Minibinder substitutions against an ArsR family transcriptional regulator

The target was an ArsR family transcriptional regulator.

Target sequence: MHVTTTPPAQPDPPRPAHPAEGDPQQVLQAASDLLRALASPVRVGIVRALADGGKYVHELVAALGVSQPLVSQHLRVLRTSRIVTARRQARETQYTLTDDHVAHIVLDAIRHAQE

Starting binder sequence: PFYDDFYADIYYDDRDQLREFLPIWRARRGLPPPPDPDALDADFERVMEEDPPAFFDAYFAAYEDQ

Structure prediction before any mutation:
Amino acid sequence: MHVTTTPPAQPDPPRPAHPAEGDPQQVLQAASDLLRALASPVRVGIVRALADGGKYVHELVAALGVSQPLVSQHLRVLRTSRIVTARRQARETQYTLTDDHVAHIVLDAIRHAQE
Amino acid sequence: PFYDDFYADIYYDDRDQLREFLPIWRARRGLPPPPDPDALDADFERVMEEDPPAFFDAYFAAYEDQ
């Protein structure tokens, strides 16, 4: 009587769900996506205007001196990239930065450009 | 669902600009201007049922680099 059995391989524990800590290439990709989303003078200006607190779209228009459709188009990019968060207040939308670190990145870039 | 939320937000934020753009967009499609220039809600509901991306892409392009 000849019996050949192999016990099943134990599965490895699942990978962490948080990609930034377990995969250096994903961290670099996320940083690259952030910089790509900031690669516009209008979007740099929006982030700068939000650095000291949330603003309504009309306040961003006034601060940047460009048309409202242009501001709204760039807010779509920043919102999709999760750089800003939108909150509707009645019939207006207030935007805030999701993370203060993005403000520091933009302000440092502006300071460097003024050197 | 994400761009649906964005379209709802921009409808309210950009409402004055959308009222000005709606006749332009309708003219580009061979349609008469809206009978009431302040009746954005009714025409906007029709836009949202037909092709919201086409409408808003045209809207942004009309003001691009103005």
């Amino acid at each position: 009587m000849h019996v050949t059995t192999t016990p099943p391989a134990q599965p490895d524990p699942p990978r962490p769900a948080h990609p930034a800590e377990g995969d250096p290439q994903q961290v670099l990709q996320a940083a690259s996506d952030l910089l790509r989303a900031l690669a516009s003078p209008v979007r740099v200006g929006i982030v700068r205007a939000l650095a000291d607190g949330g603003k309504y779209v009309h306040e961003l228009v006034a601060a940047l001196g460009v048309s409202q459709p242009l501001v709204s188009q760039h807010l779509r990019v920043l919102r999709t990239s999760r750089i800003v968060t939108a909150r509707r207040q009645a019939r207006e939308t207030q935007y805030t930065l999701t993370d203060d670190h993005v403000a520091h990145i933009v302000l440092d870039a502006i300071r460097h450009a003024q050197e | 669902p994400f761009y649906d939320d964005f379209y709802a937000d921009i409808y309210y934020d950009d409402r004055d600009q959308l009222r000005e753009f709606l006749p332009i967009w309708r003219a580009r499609r061979g349609l008469p201007p809206p009978p009431d220039p302040d009746a954005l809600d009714a025409d906007f509901e029709r836009v949202m049922e037909e092709d919201p991306p086409a409408f808003f892409d045209a809207y942004f392009a009309a003001y691009e680099d103005q």

All structures and binding outcomes described here were predicted by computer, and none was measured.

The first mutant, F2→Y + D9→Q, was expected to be a weaker binder than the starting design, which served as the initial reference. In the binder's first helix, D9 had formed salt bridges with target R79 and R88, while F2 had no stable contact. The mutant could not be placed reliably, so the effects of the two substitutions remained unclear.

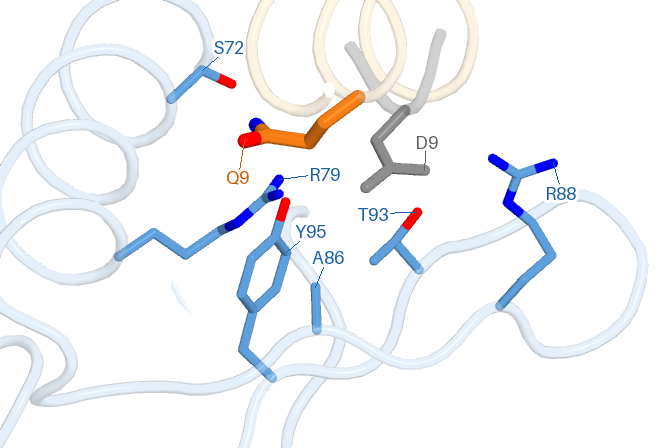
D9→Q near target R79, R88 and T93, with the old side chain gray, the new one orange and target residues blue. Dashes in these pictures mark polar contacts in a single prediction; the text counts only contacts that most of the models share.

F6→E + D9→Q was expected to enhance affinity and became the reference. Like the phenylalanine before it, binder E6 lay against target R76 and R79, but it added a salt bridge and a backbone hydrogen bond to R79. Q9 traded the aspartate's salt bridges for hydrogen bonds to target R88 and T93. The pair may have worked together, with position 6 taking over the charge pairing with R79.

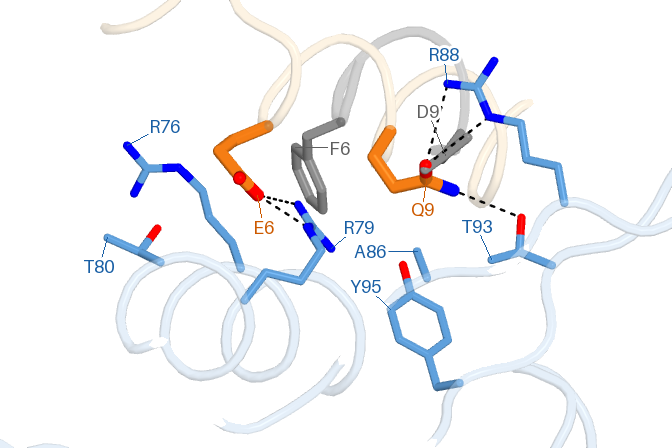
F6→E and D9→Q beside target R76, R79, R88 and T93.

With Y7→F + I10→R + Y59→S + Y63→N, the modelled interaction got much weaker. No dependable pose emerged. Binder Y7 and I10 had rested on target R76, with Y7 also hydrogen bonding to it, while Y59 and Y63 in the third helix had covered target P69. Small polar residues would probably cover a proline ring less well, and R10 could repel R76.

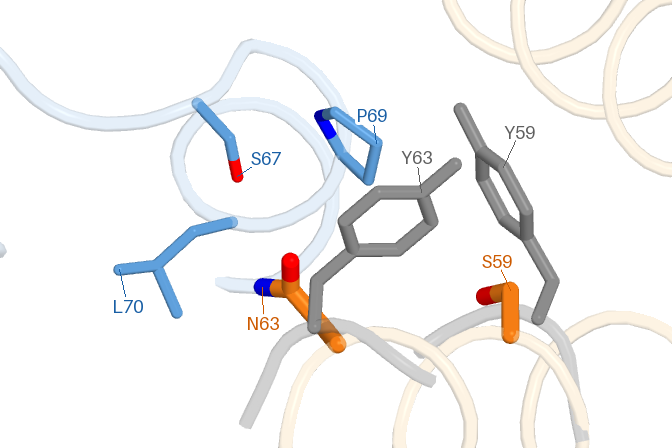
Y59→S and Y63→N overlaid on the reference pose near target S67, P69 and L70.

The predicted effect of E6→F + Q9→D + Y12→R + Q17→N was strongly negative. Besides undoing the accepted pair, it replaced binder Y12, which had lain against target R88 and hydrogen bonded to the A90 backbone, and shortened Q17, a partner of target Q68 and P69. The pose was uncertain, but an arginine near R88 could plausibly be repelled.

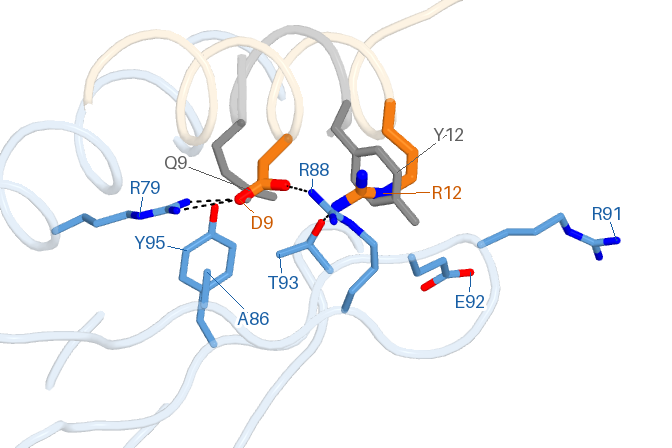
Q9→D and Y12→R with target R79, R88, R91 and T93.

A8→L + Q9→R was expected to reduce affinity sharply. Binder A8 had only grazed target R88, and leucine found no lasting contact. R9 lost the glutamine's hydrogen bonds to target R88 and T93 and brought a positive charge close to R79. The binder shifted, consistent with repulsion from this basic patch.

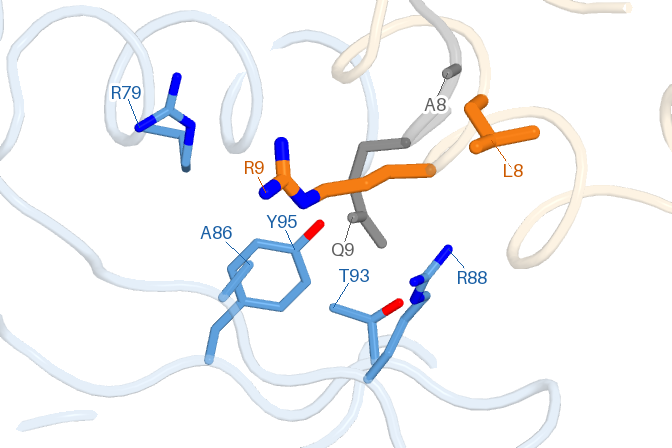
A8→L and Q9→R near target R79, A86 and R88.

Q9→R + D14→W was also expected to be a far weaker binder. The same arginine was joined here by the loss of binder D14, which had hydrogen bonded to target Q68 and S72. Tryptophan is much bulkier and cannot accept hydrogen bonds as a carboxylate does, though no reliable pose was available to show the consequences.

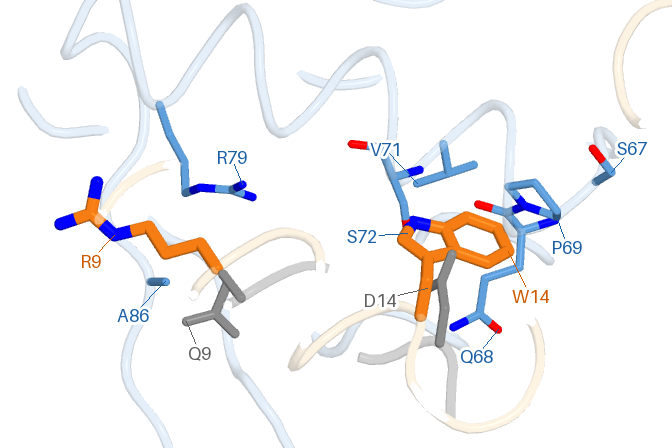
Q9→R and D14→W superimposed on the reference pose by target Q68, S72 and R79.

For F2→Y + P34→L + D57→E + E64→A, the predicted effect was positive, and all four were carried forward into the reference. Three sat in binder loops and one, position 57, in the third helix. None touched the target consistently before or after. Binder Q9 lost its contact with target A86, and Q17 its contact with P69, so the contacts did not explain the gain.

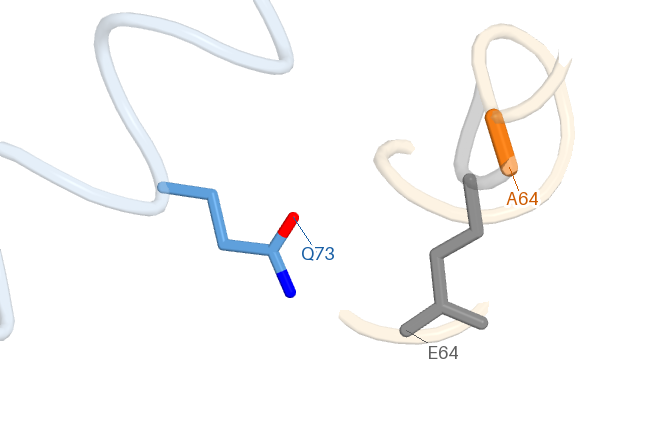
E64→A with target Q73.

I10→H + Q17→E made the modelled interaction much weaker. At binder position 10, contact moved from target R76 to S72. E17 touched target P69 but gave up the glutamine's hydrogen bond to Q68. Binder Q9 also lost its bonds to target R88 and T93, and these losses apparently outweighed a new salt bridge between binder E6 and target R76.

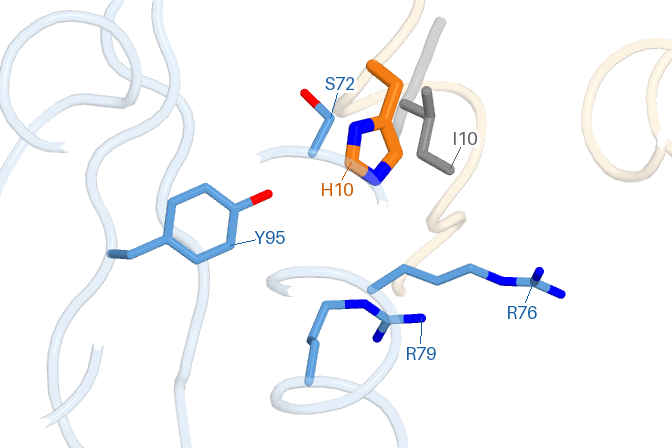
I10→H among target S72, R76, R79 and Y95.

The reversion E6→F + Q9→D was expected to reduce affinity greatly. Binder D9 regained its salt bridges to target R79 and R88, while F6 touched R79 without the glutamate's polar bonds. The pose moved, separating binder I10 from target R76 and breaking the hydrogen bonds from binder Y12 and D13 to target A90 and Y95, respectively. This supported E6 and Q9 as a pair without separating their contributions.

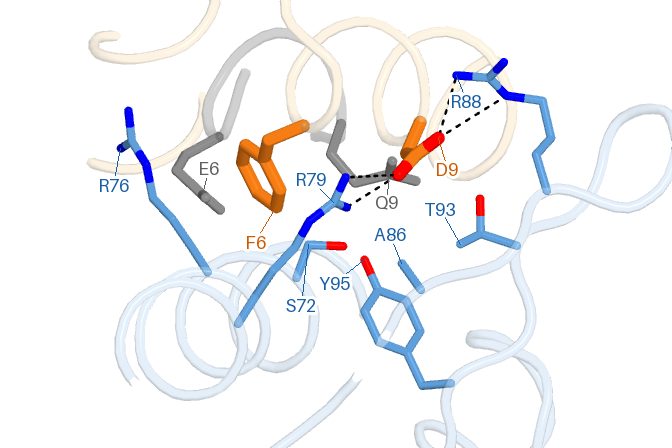
E6→F and Q9→D facing target R76, R79 and R88.

A much weaker binder was predicted for D13→N + D14→V + F60→M + Q66→E. It had no well-defined pose. Binder D13 had touched target V57 and hydrogen bonded to T93, Y95 and, through its backbone, Q68. Valine could not keep D14's bonds to target Q68 and S72, and methionine removed the ring that had met target P69 and Q73. Binder Q66 had been peripheral.

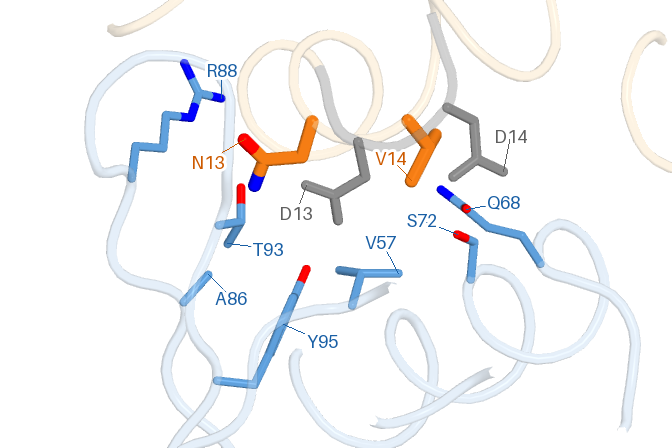
D13→N and D14→V overlaid on the reference pose near target Q68, S72, T93 and Y95.

Q9→V + F60→L had a large negative predicted effect. Binder V9 still touched target R79, but its nonpolar side chain could not hydrogen bond to R88 or T93. L60 contacted target Q73 and R76, whereas phenylalanine had met P69 and Q73. The binder shifted and gained a salt bridge from its E57 to target R76, which evidently did not compensate.

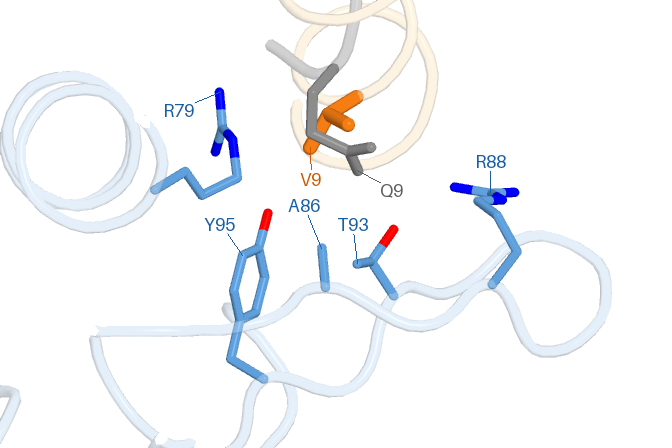
Q9→V near target R79, R88 and T93.

The modelled interaction weakened greatly with E6→F + Y12→F. Both substitutions removed polar groups: the binder carboxylate that had paired with target R79, and the tyrosine hydroxyl that probably supplied the bond to the target A90 backbone. Either loss could have mattered, and the mutant's placement was uncertain.

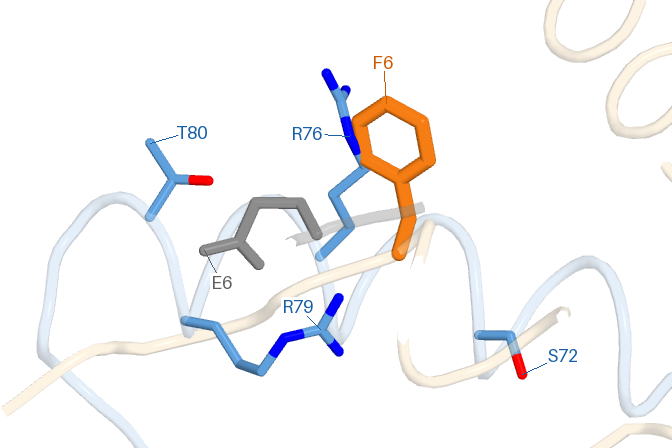
E6→F on the reference pose beside target R76, R79 and T80.

Y12→F + D14→T was likewise expected to be a much weaker binder, again without a trustworthy pose. Phenylalanine kept the ring at binder position 12 but lacked its hydroxyl. Threonine can hydrogen bond, but it is uncharged and branched near the backbone, and may have been a poor substitute for D14 at target Q68 and S72.

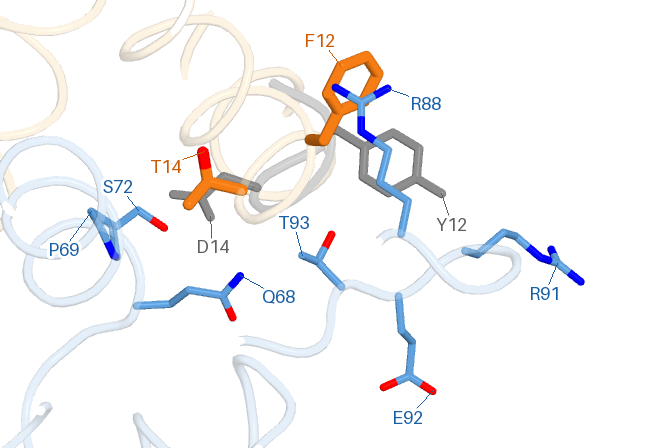
Y12→F and D14→T superimposed on the reference pose near target Q68, S72, R88 and R91.

D13→N + F60→Y was expected to lower affinity substantially, conservative as both substitutions were. Asparagine removed the charge from the binder residue bonded to target T93 and Y95, and tyrosine added a hydroxyl to the ring beside target P69 and Q73. With no convincing pose, neither could be singled out.

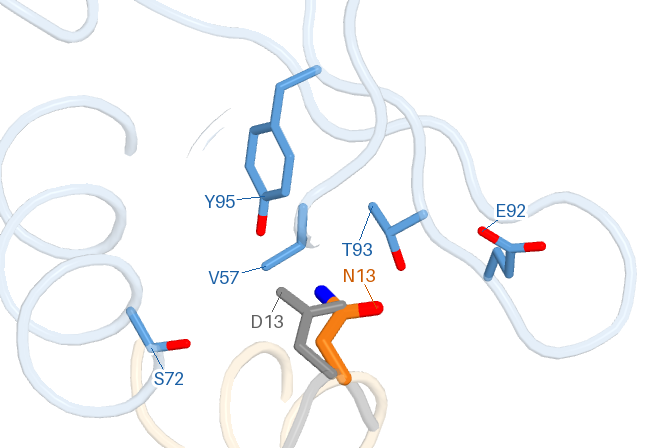
D13→N overlaid on the reference pose with target V57, T93 and Y95.

For Q9→A + Y12→E, the predicted effect was strongly negative. Both new binder side chains only brushed the target, losing the hydrogen bonds to target R88, T93 and A90. The binder moved and its N-terminus met the target strand at T85, R87 and R88, while binder E6 lost its salt bridge to R79. Offering a negative charge to this basic region was apparently not enough.

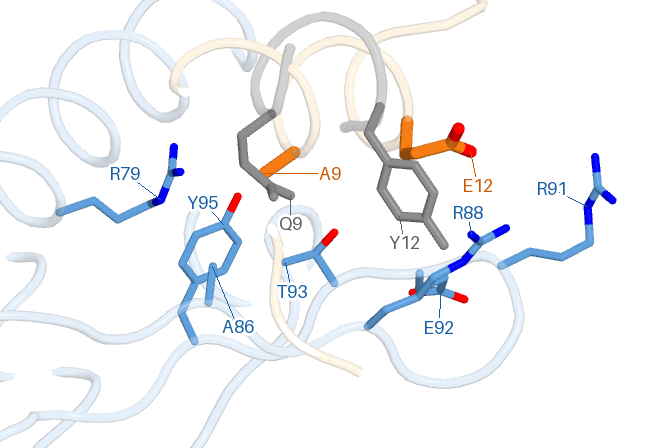
Q9→A and Y12→E near target R79, R88, R91 and T93.

E49→R + F56→I was expected to enhance affinity and was adopted as the reference. These positions, in the binder's second and third helices, had no persistent target contact in either form. Elsewhere, binder E57 gained a salt bridge to target R76, Y12 reached target R91 and F60 met target S72, while binder Y7 left R76. An indirect adjustment of the helices was a possible explanation.

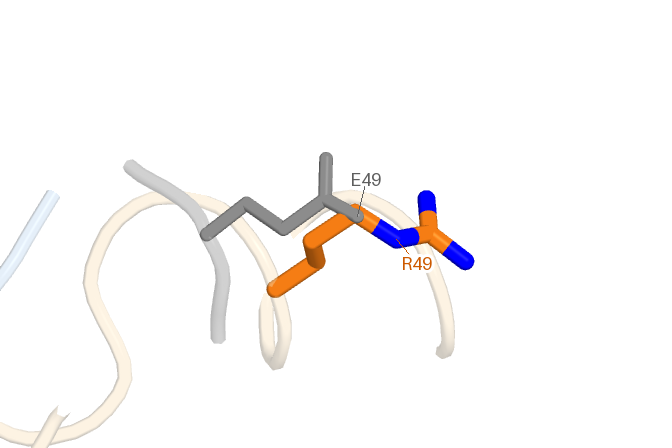
E49→R with the old binder laid onto the new pose and no target residue close enough to draw.

With R49→W + P52→E + F60→W + Q66→N, the modelled interaction became far weaker. Of these binder positions, only F60 had made substantial contact, against target S72, Q73 and R76. The larger indole may have fitted that helix surface poorly, but the pose was unreliable and the other substitutions could have contributed.

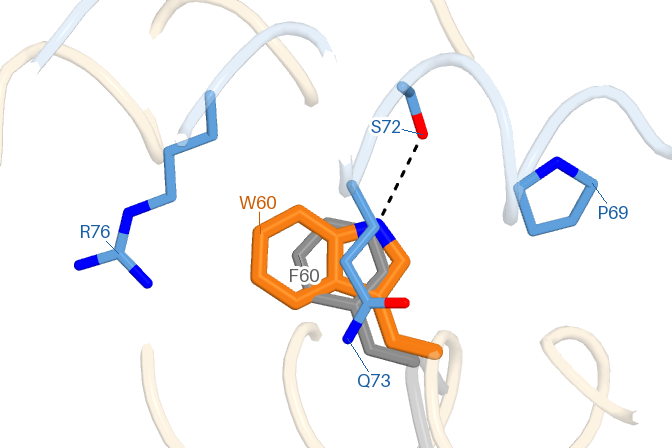
F60→W beside target P69, S72, Q73 and R76.

P1→T + E50→W + P53→M + F60→S was expected to reduce affinity severely. Again F60 was the only altered binder residue with regular target contacts, and no clear pose was found. Serine would leave much of the surface at target S72, Q73 and R76 uncovered, although the three other changes might have disturbed the binder's fold.

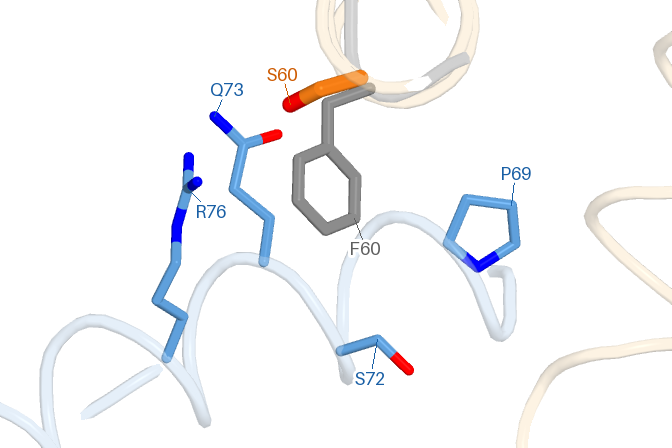
F60→S superimposed on the reference pose near target S72, Q73 and R76.

The best design overall was the E49→R + F56→I mutant, which also carried F2→Y + F6→E + D9→Q + P34→L + D57→E + E64→A. It had a confidently modelled interface and was expected to be a far stronger binder than the starting design.

Final binder sequence: PYYDDEYAQIYYDDRDQLREFLPIWRARRGLPPLPDPDALDADFERVMREDPPAFIEAYFAAYADQ

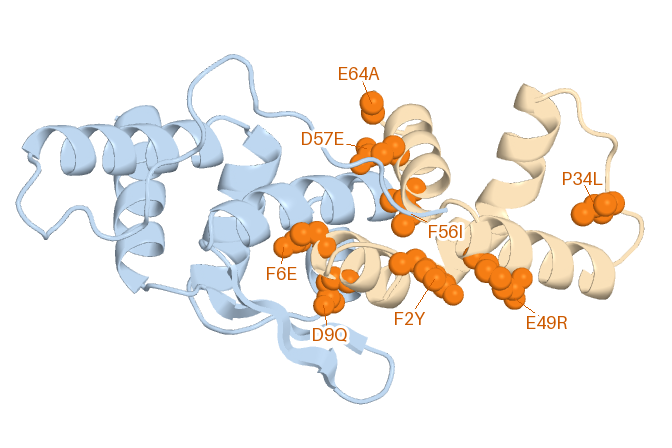
The final complex, with the target pale blue, the binder pale orange and side chains that differ from the start as orange spheres.

Against this target, the predictions favored a polar first helix, with glutamate at binder position 6 for target R79, paired with glutamine at 9 for R88 and T93. They also favored tyrosine at 12 for target R88, A90 and R91, aspartate at 13 for T93 and Y95, aspartate at 14 for Q68 and S72, and glutamine at 17 for Q68. Binder I10 and E57 met target R76 with a nonpolar surface and a negative charge. In the third helix, the preferred arrangement had tyrosines at 59 and 63 over target P69, and phenylalanine at 60 against S72, Q73 and R76.

The predictions argued against adding arginine near the target's arginines, removing hydrogen-bonding groups from binder positions 9 and 12 to 14, and replacing F60 with either smaller or larger residues. Because every mutant combined substitutions, these preferences were inferred from sets of changes, and none was established for a position alone.